The target is a pyridoxamine 5'-phosphate oxidase family protein from Pseudomonas.

Target sequence: MIEITADMEVIIKQAILSSVVTFNENGTPNVSLKASLTVVSGGLYFIDIASPQTILNLRLNPAVEINVIDITQRRGYRFKGRALILLSNEDEFLVIANWVRAANGPEHPVHHVIKIEATSITPLLSPARVYGQSSSKSK

Starting binder sequence: MDEEFISSLAYYLASLFGPDNVIDADLNLDPVDDDPSSNRYKATFQVFYREDGKLKEKIVAKGEEIDFDELIKLF

Predicted complex (target, then binder):
Amino acid sequence: MIEITADMEVIIKQAILSSVVTFNENGTPNVSLKASLTVVSGGLYFIDIASPQTILNLRLNPAVEINVIDITQRRGYRFKGRALILLSNEDEFLVIANWVRAANGPEHPVHHVIKIEATSITPLLSPARVYGQSSSKSK
Amino acid sequence: MDEEFISSLAYYLASLFGPDNVIDADLNLDPVDDDPSSNRYKATFQVFYREDGKLKEKIVAKGEEIDFDELIKLF
Repeated sequence: MIEITADMEVIIKQAILSSVVTFNENGTPNVSLKASLTVVSGGLYFIDIASPQTILNLRLNPAVEINVIDITQRRGYRFKGRALILLSNEDEFLVIANWVRAANGPEHPVHHVIKIEATSITPLLSPARVYGQSSSKSK
Repeated sequence: MDEEFISSLAYYLASLFGPDNVIDADLNLDPVDDDPSSNRYKATFQVFYREDGKLKEKIVAKGEEIDFDELIKLF
């Protein structure tokens, strides 16, 4: 069981957007961006508003990769795992939907709630920033 | 096309709408054929964002076949 650490929660909170990678039937990647990645009671979730291909992909193949980068610190995490699309009558769905609307306003759409069961978490560093910024700054 | 490149492109395109305004962005690049060297995609891109207290949508592509370079020009 992979746990979401406090540093991961900080990075998730500070990121503006996360990328959500799913896989088309032919195996190629599909990417959407979500401002909604959040941690609630140790669970990792995002919502969907208008990504029907992402949802279709997850129904056929629950494999998902999520990349989160705090652009200020130039670091982040990649979560690999399985996505579970919650049913709208589940308590977890209602809890997450209420949290999203409390944070963003009552008119904020919530079409699907997706729970992520992470199987691998990899730190992401920005080597191009370290390498390129030293060179660019000097010139 | 690898996942890091597609993700970086999605972040770049979303940034054109303002870094704090984007709520949800959906970039779907589906190759037209099985040739991995092909630069043609069936592209869908839309952004949900907040402006002046209202939710707004910009739909740039709705599944048209385009070259990658042409997608960038739609902005």

Every structure and every verdict on binding here comes from prediction, not from measurement.

## Variant 1

Binder helix residue A14 grazes target L33. On the binder's first strand, D26 rests against target S51, L27 makes a backbone hydrogen bond with target V31, and D30 brushes target N24, N26 and T28. Is A14L/D26E/L27Y/D30Y a weaker or stronger partner than the starting design?

Result: Weaker, by prediction. No reliable placement emerges, and the blame cannot be divided among four swaps. The starting design remains the template, the best design so far, on which the next variant is built.

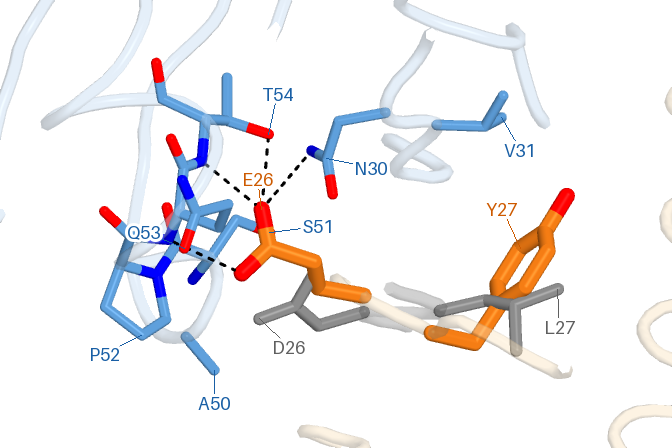
D26E and L27Y near target N30, V31 and S51, with old side chains gray, new ones orange and target residues blue. Only one of the repeated predictions is pictured each time, with dashes for its possible hydrogen bonds; the text goes by what most predictions agree on, which may be fewer bonds.

## Variant 2

Binder I23, on the first strand, pairs its backbone with target A35 and leans on target H108. What does I23V do to the predicted strength of the complex?

Result: It weakens it, leaving the binding position uncertain. Valine is one carbon shorter and may not fill the space beside H108.

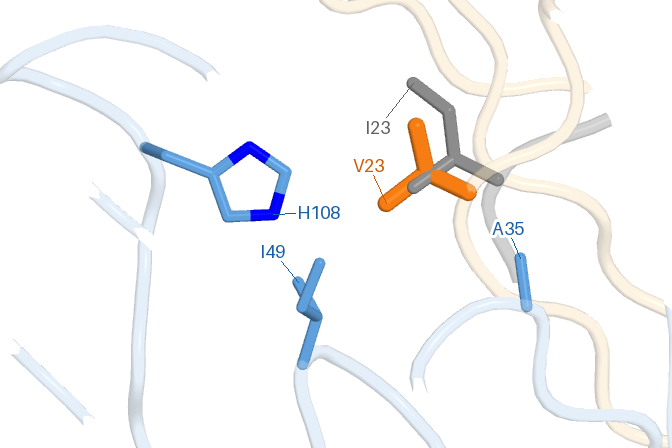
I23V with target A35, I49 and H108.

## Variant 3

E4, in the binder's first helix, forms a salt bridge with target R78. True or false: E4D is expected to outperform the template.

Result: False, it is expected to underperform, and it finds no dependable fit. Aspartate keeps the charge but may be too short to reach R78.

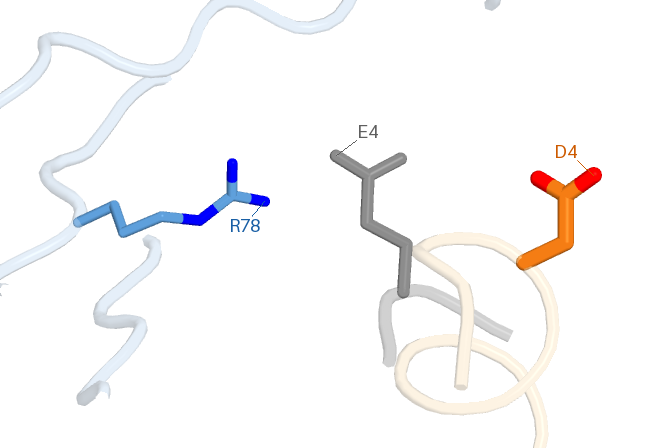
E4D near target R78, with the variant laid onto the earlier pose.

## Variant 4

Binder strand residue D26 lies against target S51. Is D26E alone predicted to be a help, a hindrance or neither?

Result: A large help. E26 hydrogen-bonds to target N30 and T54 and to the backbone of Q53 and T54, and also touches S32, S51 and Q53. Binder A25 loses its packing against target L33.

The extra carbon probably carries the carboxylate to the start of a target helix, where exposed backbone NH groups welcome a negative charge. This variant becomes the template.

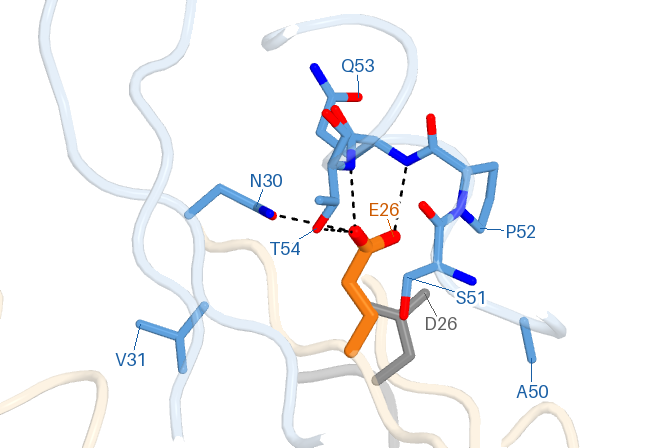
D26E with target N30, S51, Q53 and T54.

## Variant 5

Binder loop residue V22 touches target L17, and E26 bonds to target N30, Q53 and T54. On the second and third strands, binder R50 skims target N104 and H108, and L55 skims target E107, H108 and P109. Does V22D/E26Q/R50I/L55M do anything to predicted binding?

Result: Yes, it weakens it greatly, and no credible complex is modelled. A charge beside L17 and the loss of charge at binder position 26 are both plausible causes, but neither is isolated.

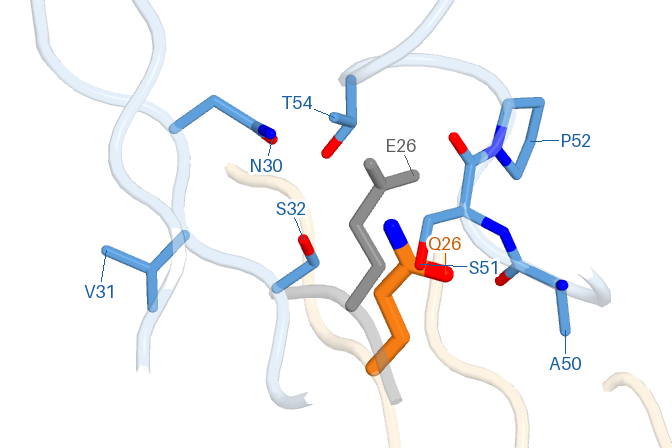
E26Q near target N30, S51 and T54, with the variant laid onto the earlier pose.

## Variant 6

A10, in the binder's first helix, sits against target L33. Would A10Q be expected to bind less well than the template?

Result: Yes, less well. Q10 still touches L33, but binder E3 leaves target V21 and P29 for R78, and binder M1 settles on target P29 and V31. The larger side chain may displace the helix in this setting.

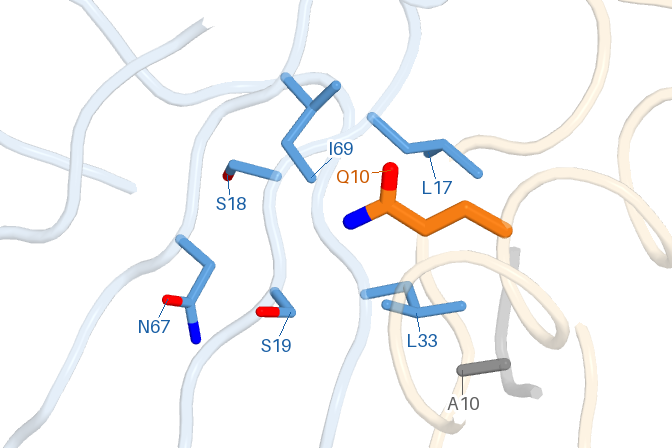
A10Q with target L17, S19 and L33, with the old binder laid onto the new pose.

## Variant 7

Binder helix residue Y11 touches target L17 and L33 and hydrogen-bonds to the L17 backbone. Is Y11F a weaker or stronger partner in the prediction?

Result: Apparently neither. F11 loses the hydrogen bond, keeps both leucine contacts and adds target S19 and Y131. The hydroxyl seems dispensable, or the added packing makes up for it. The template keeps Y11.

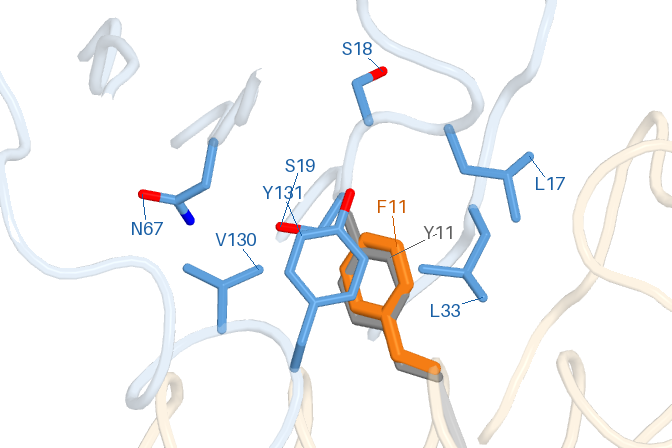
Y11F with target L17, S19, L33 and Y131.

## Variant 8

Binder V22, in the loop just before the first strand, nestles against target L17. What does V22N do to the computed strength of the complex?

Result: It weakens it sharply, with no trustworthy binding position. A polar amide is probably a poor neighbor for leucine, which suggests that V22D could have contributed to the loss in variant 5.

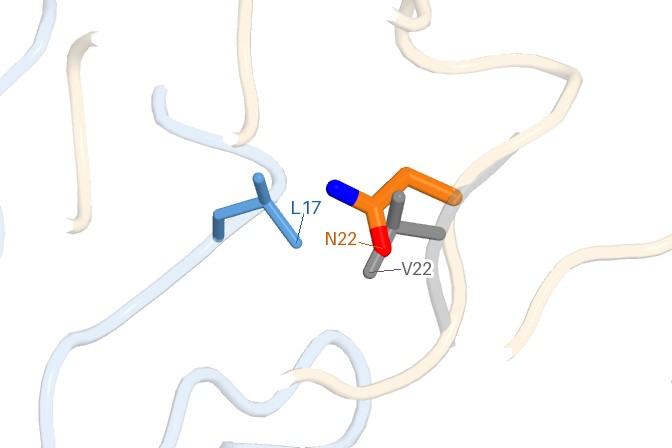
V22N beside target L17.

## Variant 9

Binder A10 touches target L33, I23 meets target A35 and H108, and R50 lies at the fringe of target N104 and H108. True or false: A10M/I23Y/R50Y is predicted to outperform the template.

Result: False, it falls far short. M10 keeps the L33 contact. Y23 keeps its backbone pairing and H108 contact while spreading over target A35, S36, I47 and I49, and Y50 hydrogen-bonds to H108. These added contacts do not explain the loss, and no single swap can be blamed.

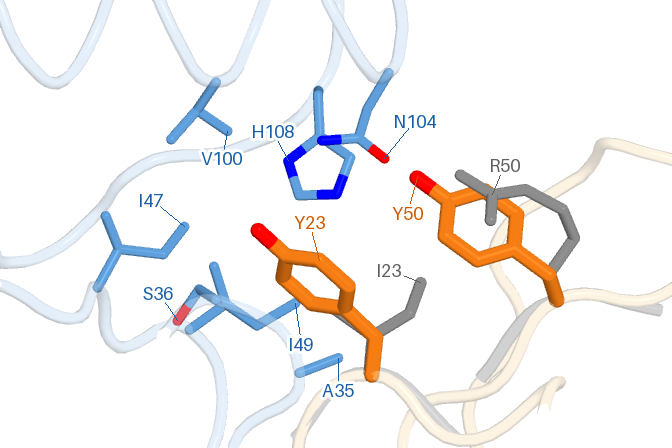
I23Y and R50Y with target A35, I47, I49 and H108.

## Variant 10

Binder A14 grazes target L33, and I23 meets target A35 and H108. On the second strand, binder Q46 touches target A50 and hydrogen-bonds to its backbone. Is A14S/I23L/Q46S a predicted help, a hindrance or neither?

Result: A hindrance. L23 preserves the old contacts, S14 only brushes target I16 and L17, and S46 loses the bond to A50. The binder also shifts, taking its E3 from target V21 and P29 to R78. Either the lost bond or the shift could matter.

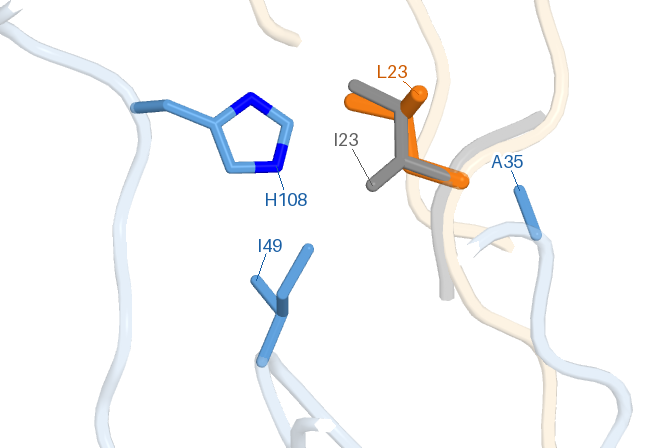
I23L with target A35, I49 and H108.

## Variant 11

Binder helix residue E3 touches target V21 and P29, close to the like-charged target E65. Binder Y11 covers target L17 and L33, and L27 pairs with the backbone of target V31. Does E3D/Y11M/L27E do anything to modelled binding?

Result: Yes, it weakens it severely, and the binder cannot be placed with confidence. Losing the aromatic ring or adding a charge to the pairing strand might be responsible, though the three swaps cannot be separated.

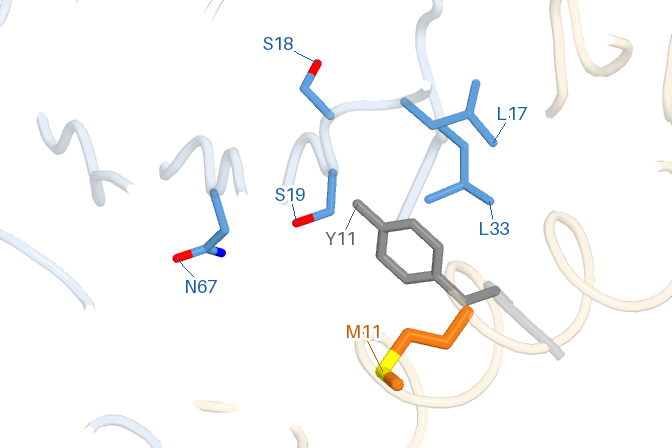
Y11M near target L17, S19 and L33, with the variant laid onto the earlier pose.

## Variant 12

Binder helix residue A10 contacts target L33. Would A10S be predicted to bind less well than the template?

Result: Yes, less well. S10 makes only glancing contact with target L17 and L33, and binder E3 moves toward target R78, as it does with A10Q. Since both a small and a large replacement move it, the helix's seating appears sensitive to this position.

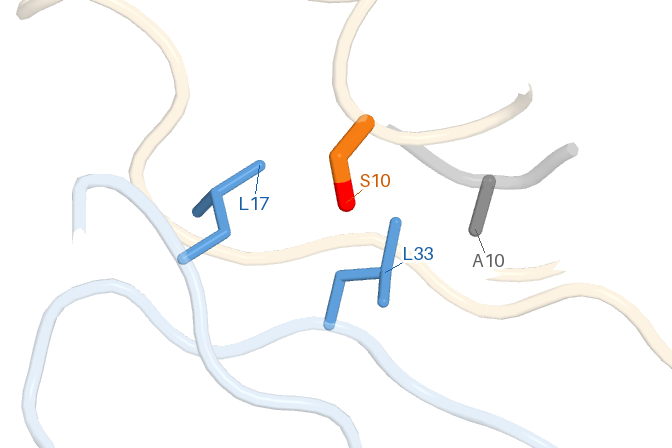
A10S with target L17 and L33, with the old binder laid onto the new pose.

## Variant 13

Binder loop residues D2 and D20 lightly touch target P29 and I16, respectively. Binder helix residue S7 and strand residue L27 both meet target V31. Is D2I/S7P/D20Y/L27V expected to be a weaker or stronger partner?

Result: Much weaker, it appears. I2 has no lasting contact, Y20 lies against I16, and P7 and V27 keep their V31 contacts. Binder E26 loses its bond to target N30. Proline can distort a helix, making S7P a suspect, but it is not tested alone.

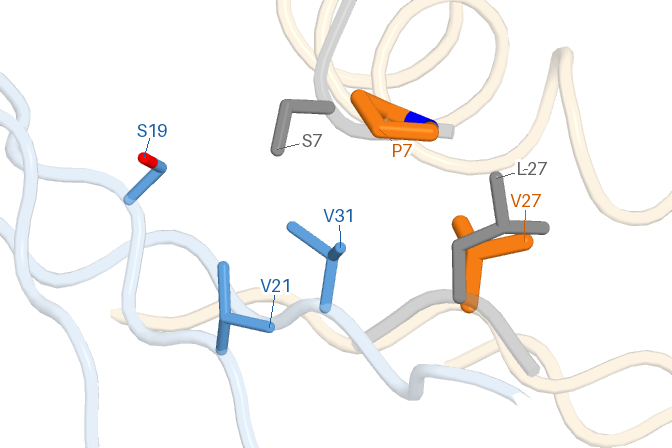
S7P and L27V with target S19, V21 and V31.

## Variant 14

Binder strand residue N28 hydrogen-bonds to target N24 and touches target N30. What does N28D do to the predicted strength of the complex?

Result: Nothing notable. D28 bonds to both asparagines, while binder E26 gives up its bond to N30. One interaction seems to be traded for another, and the template keeps N28.

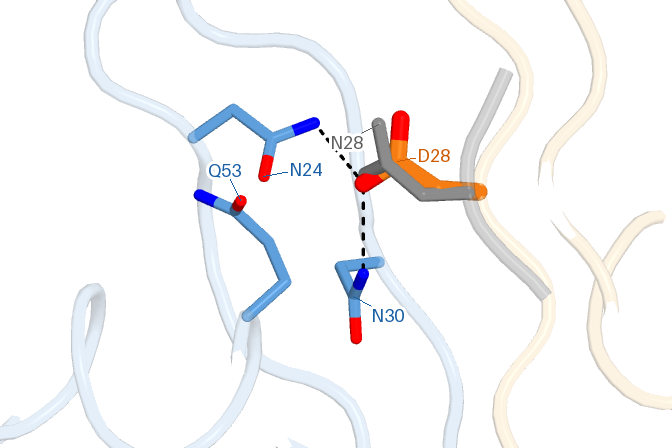
N28D with target N24, N30 and Q53.

## Variant 15

Binder M1, at the chain's start, brushes target P29, and Y11 covers target L17 and L33. Binder E26 bonds to target N30, Q53 and T54, and N28 to target N24. True or false: M1A/Y11L/E26N/N28D is expected to outperform the template.

Result: False, it is expected to do far worse, and no convincing complex emerges. N28D is neutral alone, so suspicion falls mainly on the shorter, uncharged residue at position 26 and the missing ring at position 11.

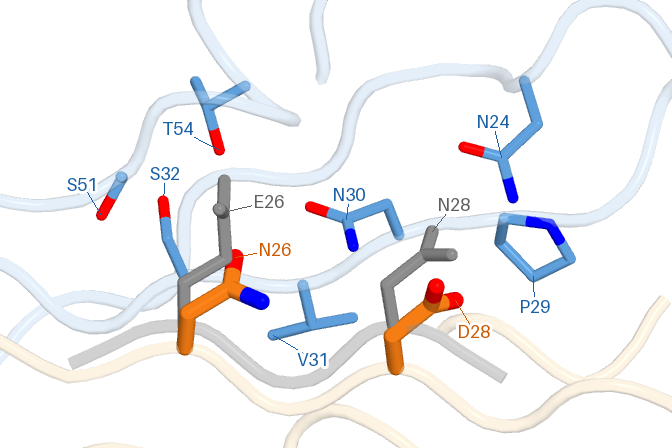
E26N and N28D near target N24, N30 and T54, with the variant laid onto the earlier pose.

## Variant 16

Binder helix residue I6 touches target P29 and V31, and loop residue D20 skims target I16. Binder E26 holds its bonds to target N30, Q53 and T54. Is I6M/D20L/E26N a predicted help, a hindrance or neither?

Result: A large hindrance. M6 keeps only V31, and L20 rests on I16. N26 bonds to target S51 and the A50 backbone, losing N30, Q53 and T54. Asparagine has roughly the reach of the original aspartate, so it probably forfeits the gain from D26E, though the other swaps may contribute.

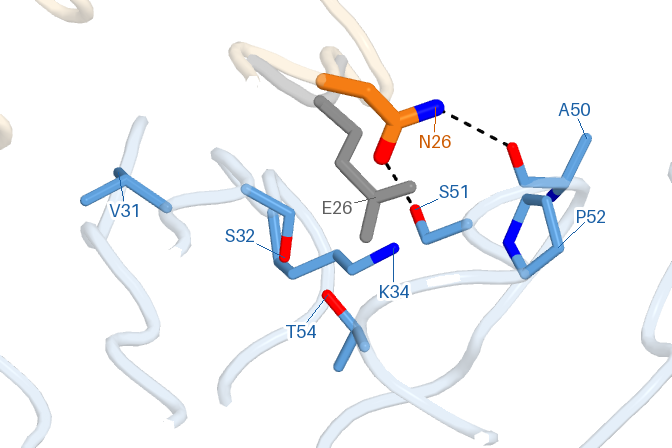
E26N with target A50, S51 and T54.

## Variant 17

Binder I23 meets target A35 and H108. Farther along the binder, D30 grazes target N26 at the strand's end, and loop residue P31 touches target T28. Does I23F/D30E/P31S do anything to predicted binding?

Result: Yes, it strengthens it. F23 keeps the A35 pairing and H108 contact, while E30 and S31 have no persistent partners. Binder N28 and Q46 each lose a hydrogen bond. The ring may suit H108, but the contacts do not explain the gain or single out a swap. All three enter the template.

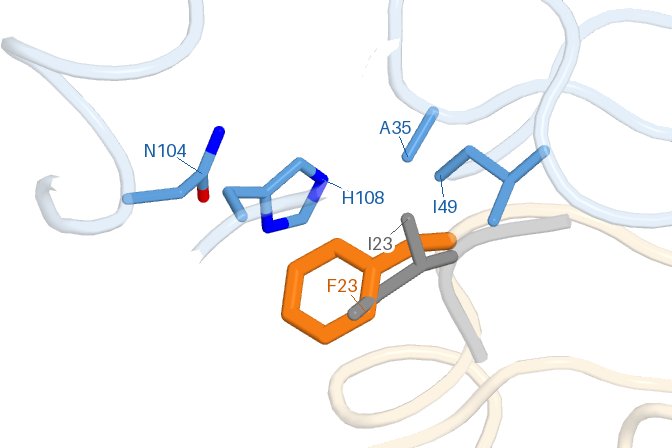
I23F with target A35, I49 and H108.

## Variant 18

In the binder's first helix, E3 touches target V21 and P29 near the acidic target E65, and A10 touches target L33. Binder L9 and L13 have no regular contact with the target. Would E3Q/L9F/A10Q/L13V be expected to bind less well than the template?

Result: No, it is expected to bind better. The binder shifts, and its Q3 hydrogen-bonds to target R78. F9 covers target V31 and L33, Q10 touches L17 and L33, and V13 joins them on L33. Binder M1 gains target V21, P29 and N30.

The helix appears to reseat with broader hydrophobic packing and without the like-charge pairing near E65. A10Q alone hurts an earlier template, so its effect may depend on its neighbors. All four swaps are carried forward, with the credit shared.

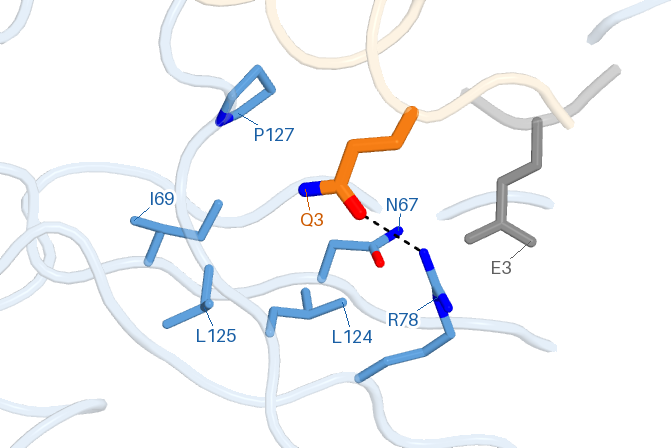
E3Q with target R78, L124 and L125, with the old binder laid onto the new pose.

## Variant 19

Binder helix residue S7 now only grazes target P127. Is S7E a weaker or stronger partner in the prediction?

Result: Apparently neither. E7 hydrogen-bonds to target S126 and binder Q10 gains a bond to target S19, while binder Q3 trades target R78 for the L125 backbone. These polar changes seem to balance out, and the template keeps S7.

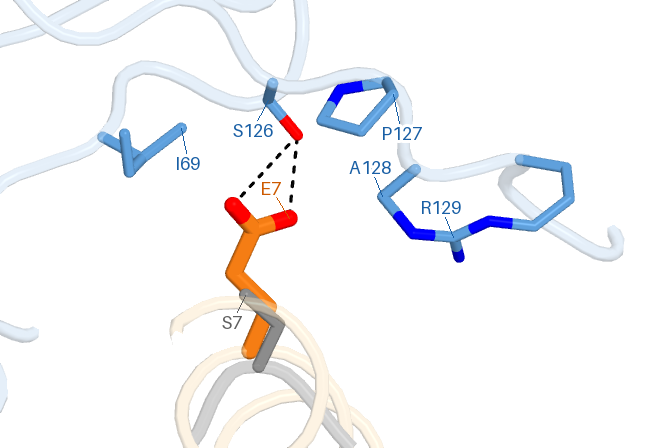
S7E with target S126, P127 and R129.

## What this target wants

The best design is variant 18, which carries E3Q/L9F/A10Q/L13V/I23F/D26E/D30E/P31S. Its modelled interface is confident, and it is predicted to bind far better than the starting design.

Final binder sequence: MDQEFISSFQYYVASLFGPDNVFDAELNLESVDDDPSSNRYKATFQVFYREDGKLKEKIVAKGEEIDFDELIKLF

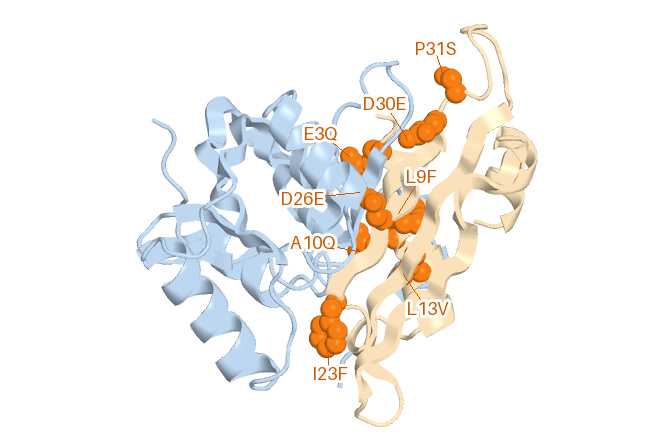
The whole final complex, with the target pale blue, the binder pale orange and side chains that differ from the start as orange spheres.

The predictions favor a binder strand whose positions 23, 25, 27 and 29 pair through the backbone with target A35, L33, V31 and P29. The clearest side-chain preference is glutamate at binder position 26, reaching target N30, Q53 and T54. Binder D24 adds a salt bridge to target K34, although it is never varied. Position 28 accepts asparagine or aspartate beside target N24 and N30.

They also favor hydrophobic cover for target L17, V31 and L33, supplied by binder V22 and the helix face bearing F9, Q10 and V13. That face is best treated as a unit, along with Q3 near target R78. Binder position 23 does well with isoleucine or, alongside other swaps, phenylalanine against target H108. Position 11 accepts tyrosine or phenylalanine in the earlier pose, while in the final one Y11 lies against target G132 and Q133.

The predictions argue against a polar residue at binder position 22, shortening positions 4, 23 or 26, and lone swaps to serine or glutamine at position 10. Uncharged residues at 26, non-aromatic residues at 11 and proline at 7 appear only in losing combinations, so those warnings are less certain.